User: The target is the molybdopterin synthase sulfur carrier subunit from the Bacteroidota/Chlorobiota group.

Target sequence: MMVTVRLPGSLRSFAGNKSECSMDGATVDEVLQNLTKQYAGLRFQLYAESGELRRFVNIFVNKDDIRGLHAGHTNVRTGDVISIIPSIAGG

Starting antibody Fv, numbered sequentially along each chain (H: heavy, L: light, target residues unprefixed): VH: EVQLQQSGAELVKPGASVKLSCTASGFTDTDYVDHWVKQRPEQGLEWIGRINTLLGIIKYDPKFQGKATITADTSSNSAYLQLSSLTSEDTAVYYCSRKEFFSTDEYWGQGTLVTVSA VL: DIQMTQSPSSLSASLGGKVTITCKASQDIDKELAWYQHKPGKGPRLLIHYAKVLQPGIPSRFSGSGSGRDYSFSISNLEPEDIATYYCLQWYDLRTFGGGTKLEIK

Predicted starting complex, target first:
Amino acid sequence: MMVTVRLPGSLRSFAGNKSECSMDGATVDEVLQNLTKQYAGLRFQLYAESGELRRFVNIFVNKDDIRGLHAGHTNVRTGDVISIIPSIAGG
Amino acid sequence: EVQLQQSGAELVKPGASVKLSCTASGFTDTDYVDHWVKQRPEQGLEWIGRINTLLGIIKYDPKFQGKATITADTSSNSAYLQLSSLTSEDTAVYYCSRKEFFSTDEYWGQGTLVTVSA
Amino acid sequence: DIQMTQSPSSLSASLGGKVTITCKASQDIDKELAWYQHKPGKGPRLLIHYAKVLQPGIPSRFSGSGSGRDYSFSISNLEPEDIATYYCLQWYDLRTFGGGTKLEIK
Repeated sequence: MMVTVRLPGSLRSFAGNKSECSMDGATVDEVLQNLTKQYAGLRFQLYAESGELRRFVNIFVNKDDIRGLHAGHTNVRTGDVISIIPSIAGG
Repeated sequence: EVQLQQSGAELVKPGASVKLSCTASGFTDTDYVDHWVKQRPEQGLEWIGRINTLLGIIKYDPKFQGKATITADTSSNSAYLQLSSLTSEDTAVYYCSRKEFFSTDEYWGQGTLVTVSA
Repeated sequence: DIQMTQSPSSLSASLGGKVTITCKASQDIDKELAWYQHKPGKGPRLLIHYAKVLQPGIPSRFSGSGSGRDYSFSISNLEPEDIATYYCLQWYDLRTFGGGTKLEIK
């Protein structure tokens, strides 16, 4: 599945200054794995040392927060948009 | 396909040390976090600690600080738990588990029984 | 260190029935809680992640809910294969298991 990943301004310097990337994957987990394989600097921006997604990093598939769906197991389809949105409260 | 295989049962004397192993097969060559968990006879599960292989960071539950030493060998796809200064309180089944970075999936070994007996 | 208080310690229920297990954390853990099934001779099995998210292959008769400090886990339409001990686990700061709930089906 080919999806678009939208990056917030604060993360673009870790991804070649791109605001969007095309990534392959069948689930959110697979897309994020492929994204961070290509842009290793994003790894620490998205994940804590525990290996869990940082509390202040929100992942949306289209308009839906994945924590309200199936978290990393959330399926994606070609043409879906994954948005990475830092929480305002966390910074 | 994906499997965590733990080392065989151990019968050891008080005051000794033991080193348990957990070897993974069928995993992709990615970063992961390995966890160790203890279960005493007729008791619940207790988390011992974890090793993050990407960062080289090891964390322990304070209860196991000084008792347990967690290491890993990525070349053999193995994790290790060493228990020191064994007492009867260390008699338990010890489980390893692995969570790959960027995944909510977890895998568990079958458990290793350690019996500490004089 | 975060303590997890799990209730009850044991349950007995009929096939086809429903049971509910609770866990209370010593502090707000922001839904960073999982539920595990453990059967003798096997490693634990992750059922629910992030308080309510079912793992792939887990039947929908398992469910979880809660927020803050208070979390619940339910099994509906009980089947013989559900005989096990169930644990909550917080992963907000390090990890802590609840004391466990042994489920028997009469």

Reply: Every structure and binding outcome here is a prediction, with no measured affinity behind it.

User: What does the first step, H: valine 33 to asparagine, do?

Reply: Predicted affinity falls sharply. H:Val33 only grazes Ser50 and Gly51, yet with asparagine the model finds no reliable binding arrangement. The valine may help support the antibody's loops, but its sparse target contacts do not explain the loss. The starting design remains the parent sequence.

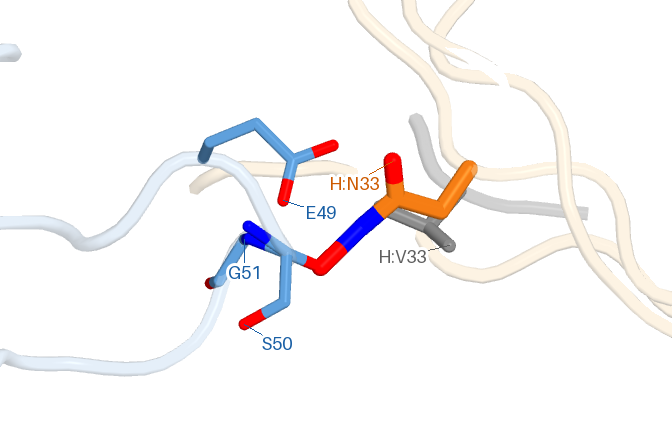
H: valine 33 to asparagine near Glu49, Ser50 and Gly51, with the old side chain gray, the new one orange and target residues blue. Only one of the repeated predictions is pictured each time, with dashes for its possible hydrogen bonds; only those that persist from model to model count as bonds in the text.

User: What about H: isoleucine 57 to threonine with H: phenylalanine 101 to isoleucine?

Reply: The pair outperforms the start in silico and becomes the parent sequence. H:Ile57 rests against Glu49, which threonine only brushes. H:Ile101 keeps the phenylalanine's contact with Tyr47 but not with Gly51. Elsewhere, H:Asp29 gains a salt bridge to Arg43, while H:Phe102 leaves Thr36, Arg43 and Tyr47. The loops may settle more favorably, though neither mutation can be credited alone.

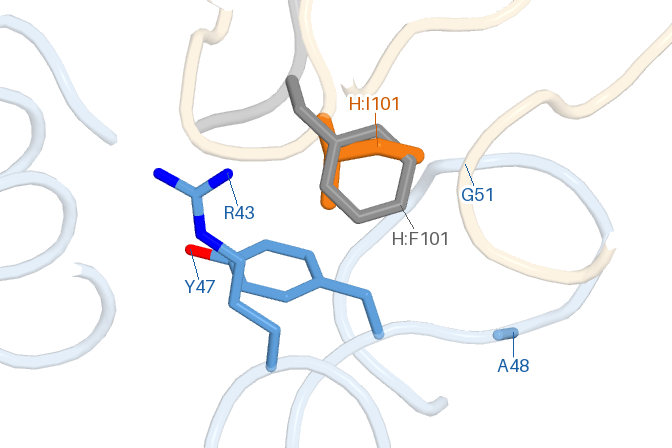
H: phenylalanine 101 to isoleucine, with Arg43, Tyr47 and Gly51.

User: And H: aspartate 29 to phenylalanine with H: threonine 57 to valine?

Reply: That is a large predicted loss. The salt bridge from H:Asp29 to Arg43 gives way to a ring that scarcely reaches Gln33, while valine, like threonine, only skims Glu49. H:Phe102 regains Arg43 and Tyr47. Losing the charge pair or accommodating the bulky ring may be costly, but the mutations are not separated.

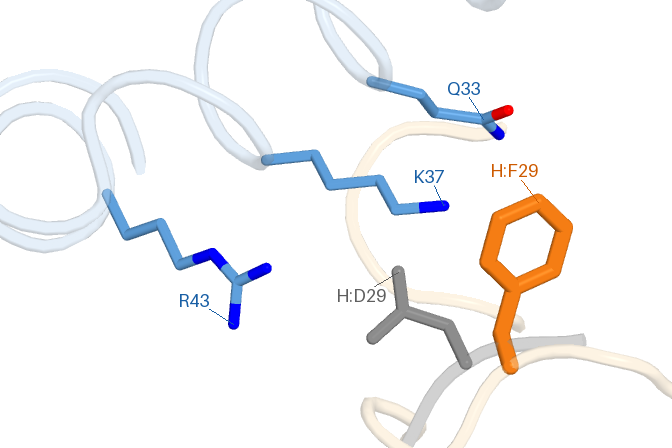
H: aspartate 29 to phenylalanine, with Gln33, Lys37 and Arg43.

User: How do H: aspartate 105 to tyrosine and L: glutamate 32 to tyrosine fare?

Reply: Computed binding goes down. H:Asp105 hydrogen-bonds to His73, whereas its replacement finds no lasting contact. L:Tyr32 still lies against Arg55 but cannot form the glutamate's salt bridge. Either missing interaction could matter, and gains elsewhere, including a hydrogen bond from L:Gln55 to His73, apparently do not compensate.

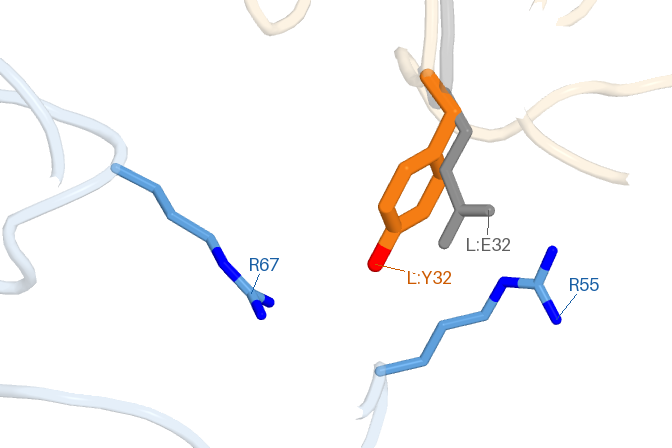
L: glutamate 32 to tyrosine, with Arg55 and Arg67.

User: What happens with H: leucine 55 to isoleucine and L: tyrosine 50 to leucine?

Reply: This variant is less likely to bind, by the model. H:Ile55 preserves the contacts with Phe44 and Glu49. L:Tyr50, however, lies against Arg67, while leucine only grazes Arg67 and Ala71. The bond from H:Asp105 to His73 also disappears. An aromatic face may suit the flat end of arginine better, although the heavy-chain mutation could contribute.

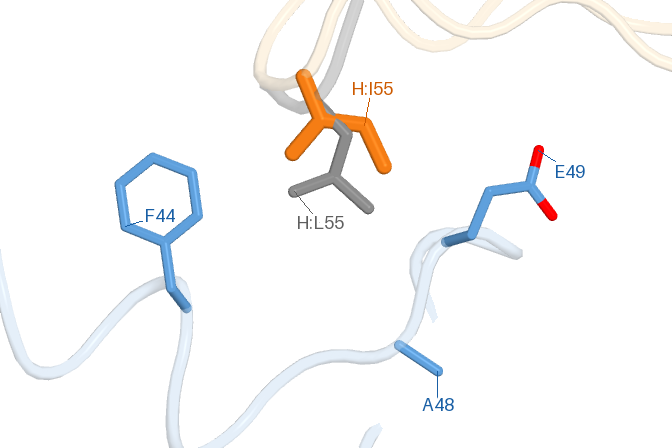
H: leucine 55 to isoleucine, with Phe44, Ala48 and Glu49.

User: What about H: threonine 57 to aspartate with L: glutamate 32 to tyrosine?

Reply: It underperforms in silico by a wide margin. In the parent sequence, H:Thr57 sits beside Glu49 and L:Glu32 pairs with Arg55. The variant has no dependable modelled complex, so its contacts are unknown. Repulsion between the new aspartate and Glu49, on top of removing a salt bridge, is a plausible cause.

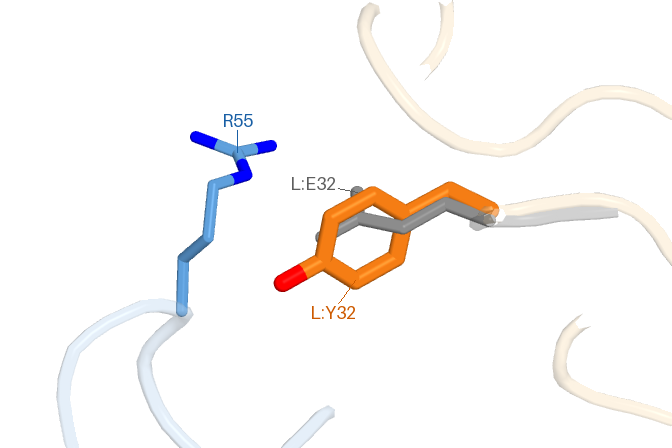
L: glutamate 32 to tyrosine beside Arg55, with the variant overlaid on the parent sequence's pose.

User: What does L: tryptophan 91 to histidine do?

Reply: Predicted affinity falls. L:Trp91 presses against Glu52, which the smaller histidine hardly reaches. H:Phe102 recovers Arg43 and Tyr47, but the broad tryptophan ring seems to be worth more than those contacts.

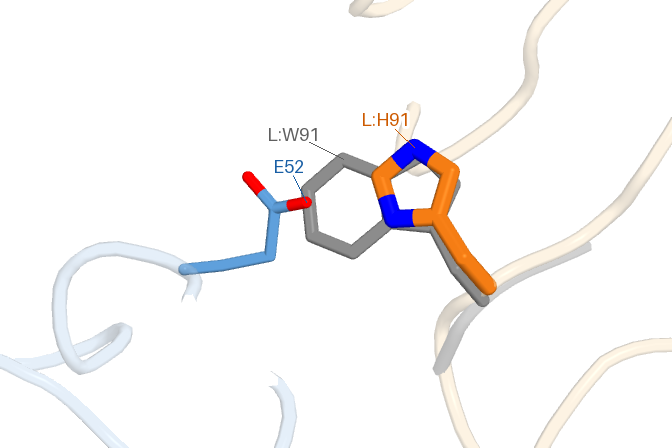
L: tryptophan 91 to histidine, with Glu52.

User: And H: leucine 55 to phenylalanine with H: threonine 57 to valine?

Reply: Computed binding is about level, so the parent sequence stays. H:Phe55 adds Tyr47 and Ala48 to the leucine's contacts with Phe44 and Glu49, and H:Val57 sits more snugly against Glu49. Meanwhile, H:Lys99 loses Glu52 and H:Asp105 loses its bond to His73. The gains and losses may cancel.

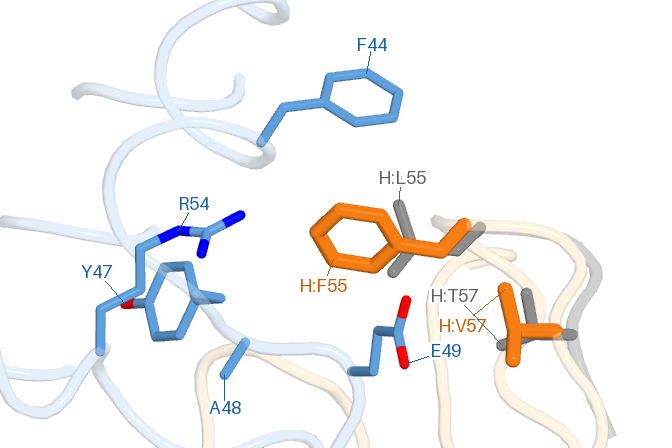
H: leucine 55 to phenylalanine and H: threonine 57 to valine, with Phe44, Tyr47, Ala48 and Glu49.

User: How does H: leucine 55 to tyrosine fare?

Reply: It brings a predicted gain and joins the parent sequence. Like phenylalanine, tyrosine extends the leucine's reach to cover Phe44, Tyr47, Ala48 and Glu49. It also hydrogen-bonds to Arg54 and the backbone of Tyr47. This patch appears to favor a ring tipped with a hydroxyl, which can both cover nonpolar surface and satisfy nearby polar groups.

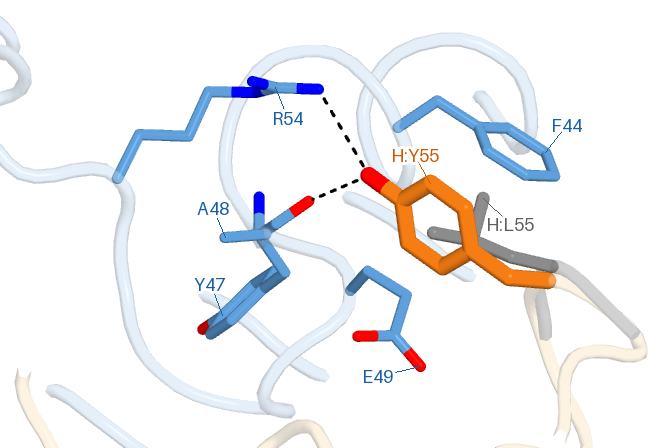
H: leucine 55 to tyrosine, with Phe44, Tyr47, Glu49 and Arg54.

User: What about H: tyrosine 55 to leucine with H: threonine 104 to serine?

Reply: The pair underperforms in silico. Leucine retreats to Phe44 and Glu49, giving up the tyrosine's hydrogen bonds. H:Ser104 keeps the bonds to the target's Asp29 and still touches His73, but no longer hydrogen-bonds to it. The previous step suggests that the reversion is costly, leaving the serine's share unclear.

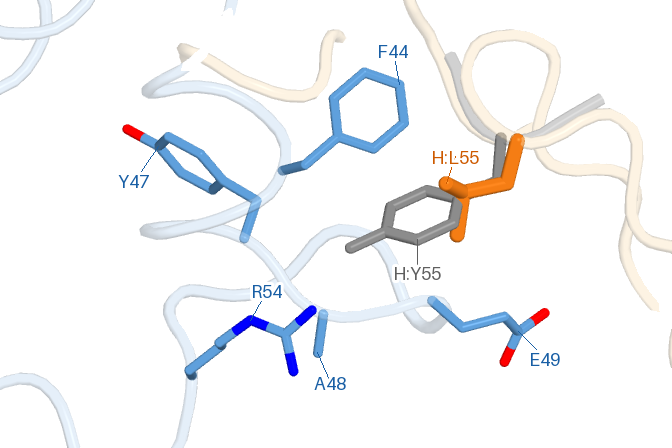
H: tyrosine 55 to leucine, with Phe44, Tyr47, Glu49 and Arg54.

User: What follows from L: glutamate 32 to tyrosine with L: valine 53 to isoleucine?

Reply: Predicted affinity rises, and both mutations enter the parent sequence. L:Val53 contacts only His70, while the longer isoleucine also reaches Arg67 and Ala71. L:Tyr32 stays against Arg55 without the salt bridge. H:Lys99 regains Glu52, and H:Thr104 shifts a hydrogen bond from His73 to the Gly72 backbone.

Fuller packing against the target helix may help, but neither mutation is isolated. L:Tyr32 also appears in two losing pairs, which shows why a paired result cannot settle one mutation's worth.

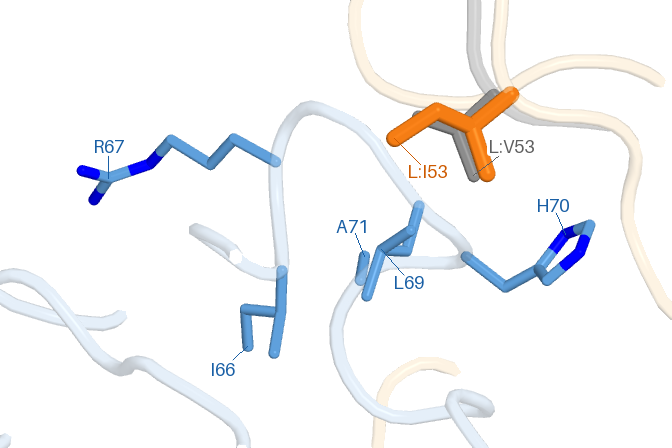
L: valine 53 to isoleucine, with Arg67, His70 and Ala71.

User: And H: aspartate 29 to serine with H: aspartate 31 to leucine?

Reply: Predicted affinity is essentially unchanged, and neither is kept. Both aspartates form salt bridges with Arg43, and H:Asp29 also bonds to Gln33. Afterwards, H:Ser29 has no stable contact and H:Leu31 leans on Arg43. These charge pairs seem replaceable, perhaps by the leucine's packing, so a lost salt bridge alone may not explain the earlier drop with H:Phe29.

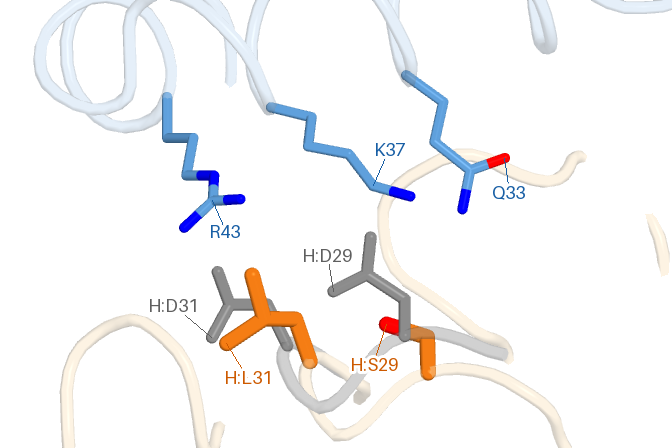
H: aspartate 29 to serine and H: aspartate 31 to leucine, with Gln33, Lys37 and Arg43.

User: What does H: aspartate 105 to glutamate do?

Reply: The result is a predicted loss. H:Asp105 touches and hydrogen-bonds to His73, while glutamate makes no persistent contact. Neighboring H:Thr104 also loses its packing with His73 and its bond to Gly72. Since the charge is the same, the extra length probably fits this spot poorly.

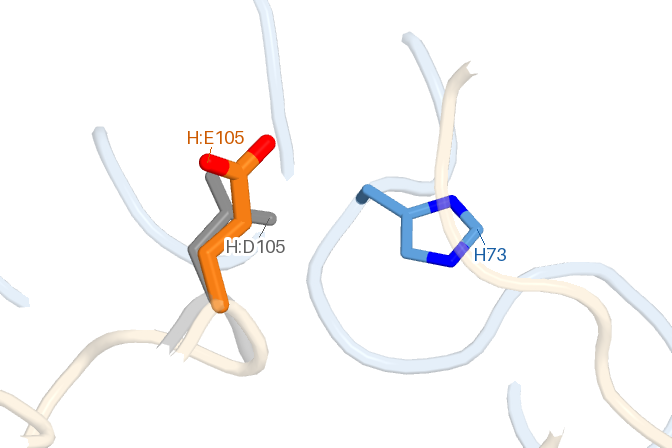
H: aspartate 105 to glutamate, with His73.

User: How about H: tyrosine 55 to methionine?

Reply: Computed binding drops. Methionine still meets Phe44, Ala48 and Glu49, but loses the packing with Tyr47 and the hydrogen bonds to Arg54 and the Phe44 and Tyr47 backbones. Flexible nonpolar bulk apparently cannot replace the ring and its hydroxyl.

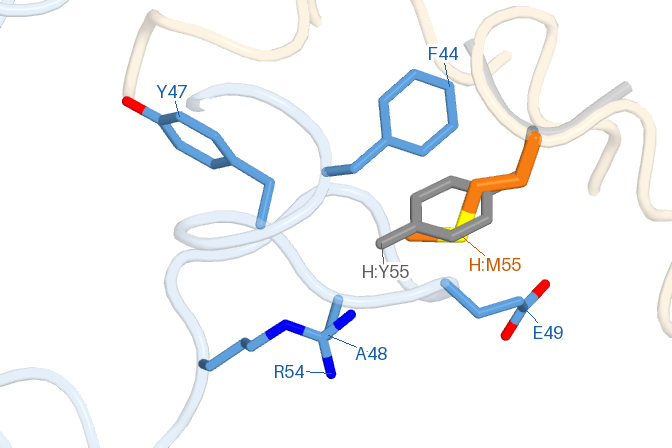
H: tyrosine 55 to methionine, with Phe44, Tyr47, Glu49 and Arg54.

User: And L: tyrosine 92 to histidine?

Reply: It is about as likely to bind, by the model, and the parent sequence stays. The tyrosine's packing against Arg55 goes, but the position's backbone hydrogen bond to Arg55 survives, and the L:Trp91 backbone also bonds to it. Reliance on the main chain may explain this tolerance.

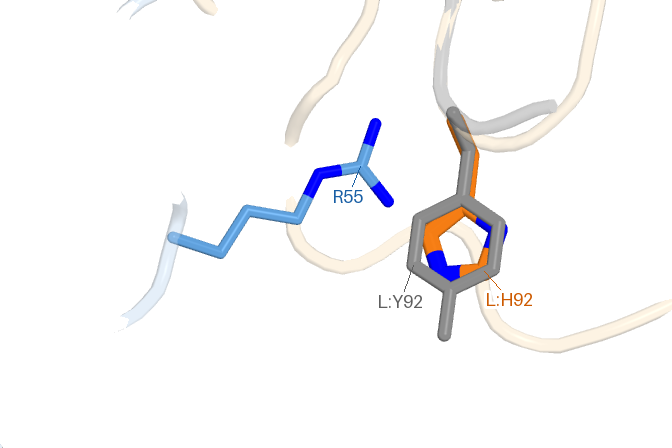
L: tyrosine 92 to histidine, with Arg55.

User: What happens with H: threonine 28 to aspartate and H: leucine 54 to tryptophan?

Reply: Predicted affinity falls. H:Thr28 brushes Gln33 and Lys37, while aspartate holds neither. H:Trp54 adds Tyr47 to the leucine's contacts with Arg43 and Phe44. However, H:Asp29 loses its salt bridge, H:Ile101 leaves Gly51, and H:Thr104 loses a bond to the target's Asp29. The large ring may shift neighboring loops, though the added charge could also be responsible.

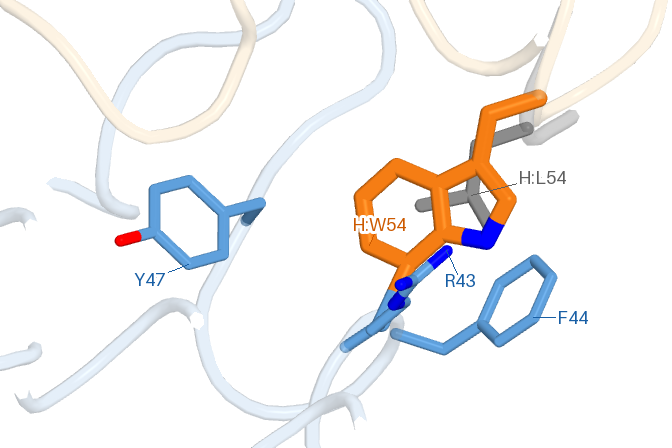
H: leucine 54 to tryptophan, with Arg43, Phe44 and Tyr47.

User: Which design comes out best overall?

Reply: The parent sequence from the eleventh step, which far outperforms the start in silico and has a confidently modelled interface. Its new residues are H:Tyr55, H:Thr57, H:Ile101, L:Tyr32 and L:Ile53.

Final sequence: VH: EVQLQQSGAELVKPGASVKLSCTASGFTDTDYVDHWVKQRPEQGLEWIGRINTLYGTIKYDPKFQGKATITADTSSNSAYLQLSSLTSEDTAVYYCSRKEIFSTDEYWGQGTLVTVSA VL: DIQMTQSPSSLSASLGGKVTITCKASQDIDKYLAWYQHKPGKGPRLLIHYAKILQPGIPSRFSGSGSGRDYSFSISNLEPEDIATYYCLQWYDLRTFGGGTKLEIK

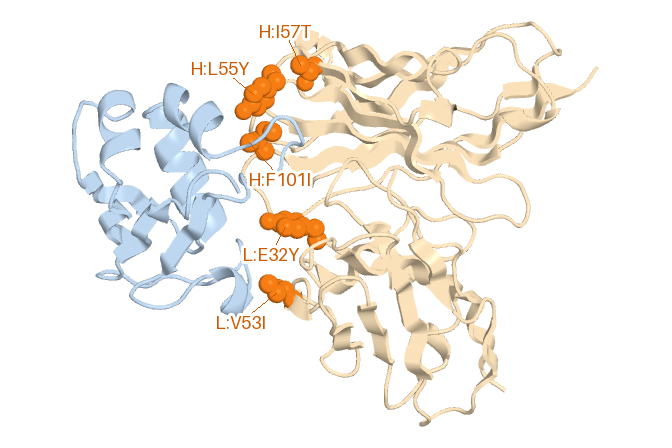
The whole final complex, with the target pale blue, the binder pale orange and side chains that differ from the start as orange spheres.

User: What does this target want from a binder?

Reply: The predictions most clearly favor H:Tyr55, whose ring covers the patch around Phe44 and Tyr47 while its hydroxyl bonds to the target backbone and Arg54. Single mutations also support the broad L:Trp91 against Glu52, the short H:Asp105 at His73, and nonpolar H:Val33 over asparagine.

Paired steps give less certain support to small, neutral H:Thr57 beside Glu49, branched nonpolar H:Ile101 on Tyr47 and L:Ile53 around His70, and aromatic L:Tyr32 and L:Tyr50 against Arg55 and Arg67. H:Lys99, H:Thr104 and L:Arg95 supply further polar contacts whose individual value is untested. There is some latitude at L:Tyr92 and in the aspartates facing Arg43.

The predictions argue against lengthening H:Asp105, shrinking L:Trp91 or replacing H:Tyr55 with an aliphatic side chain. More tentatively, they disfavor an acid beside Glu49 and bulky rings in place of H:Asp29 or H:Leu54.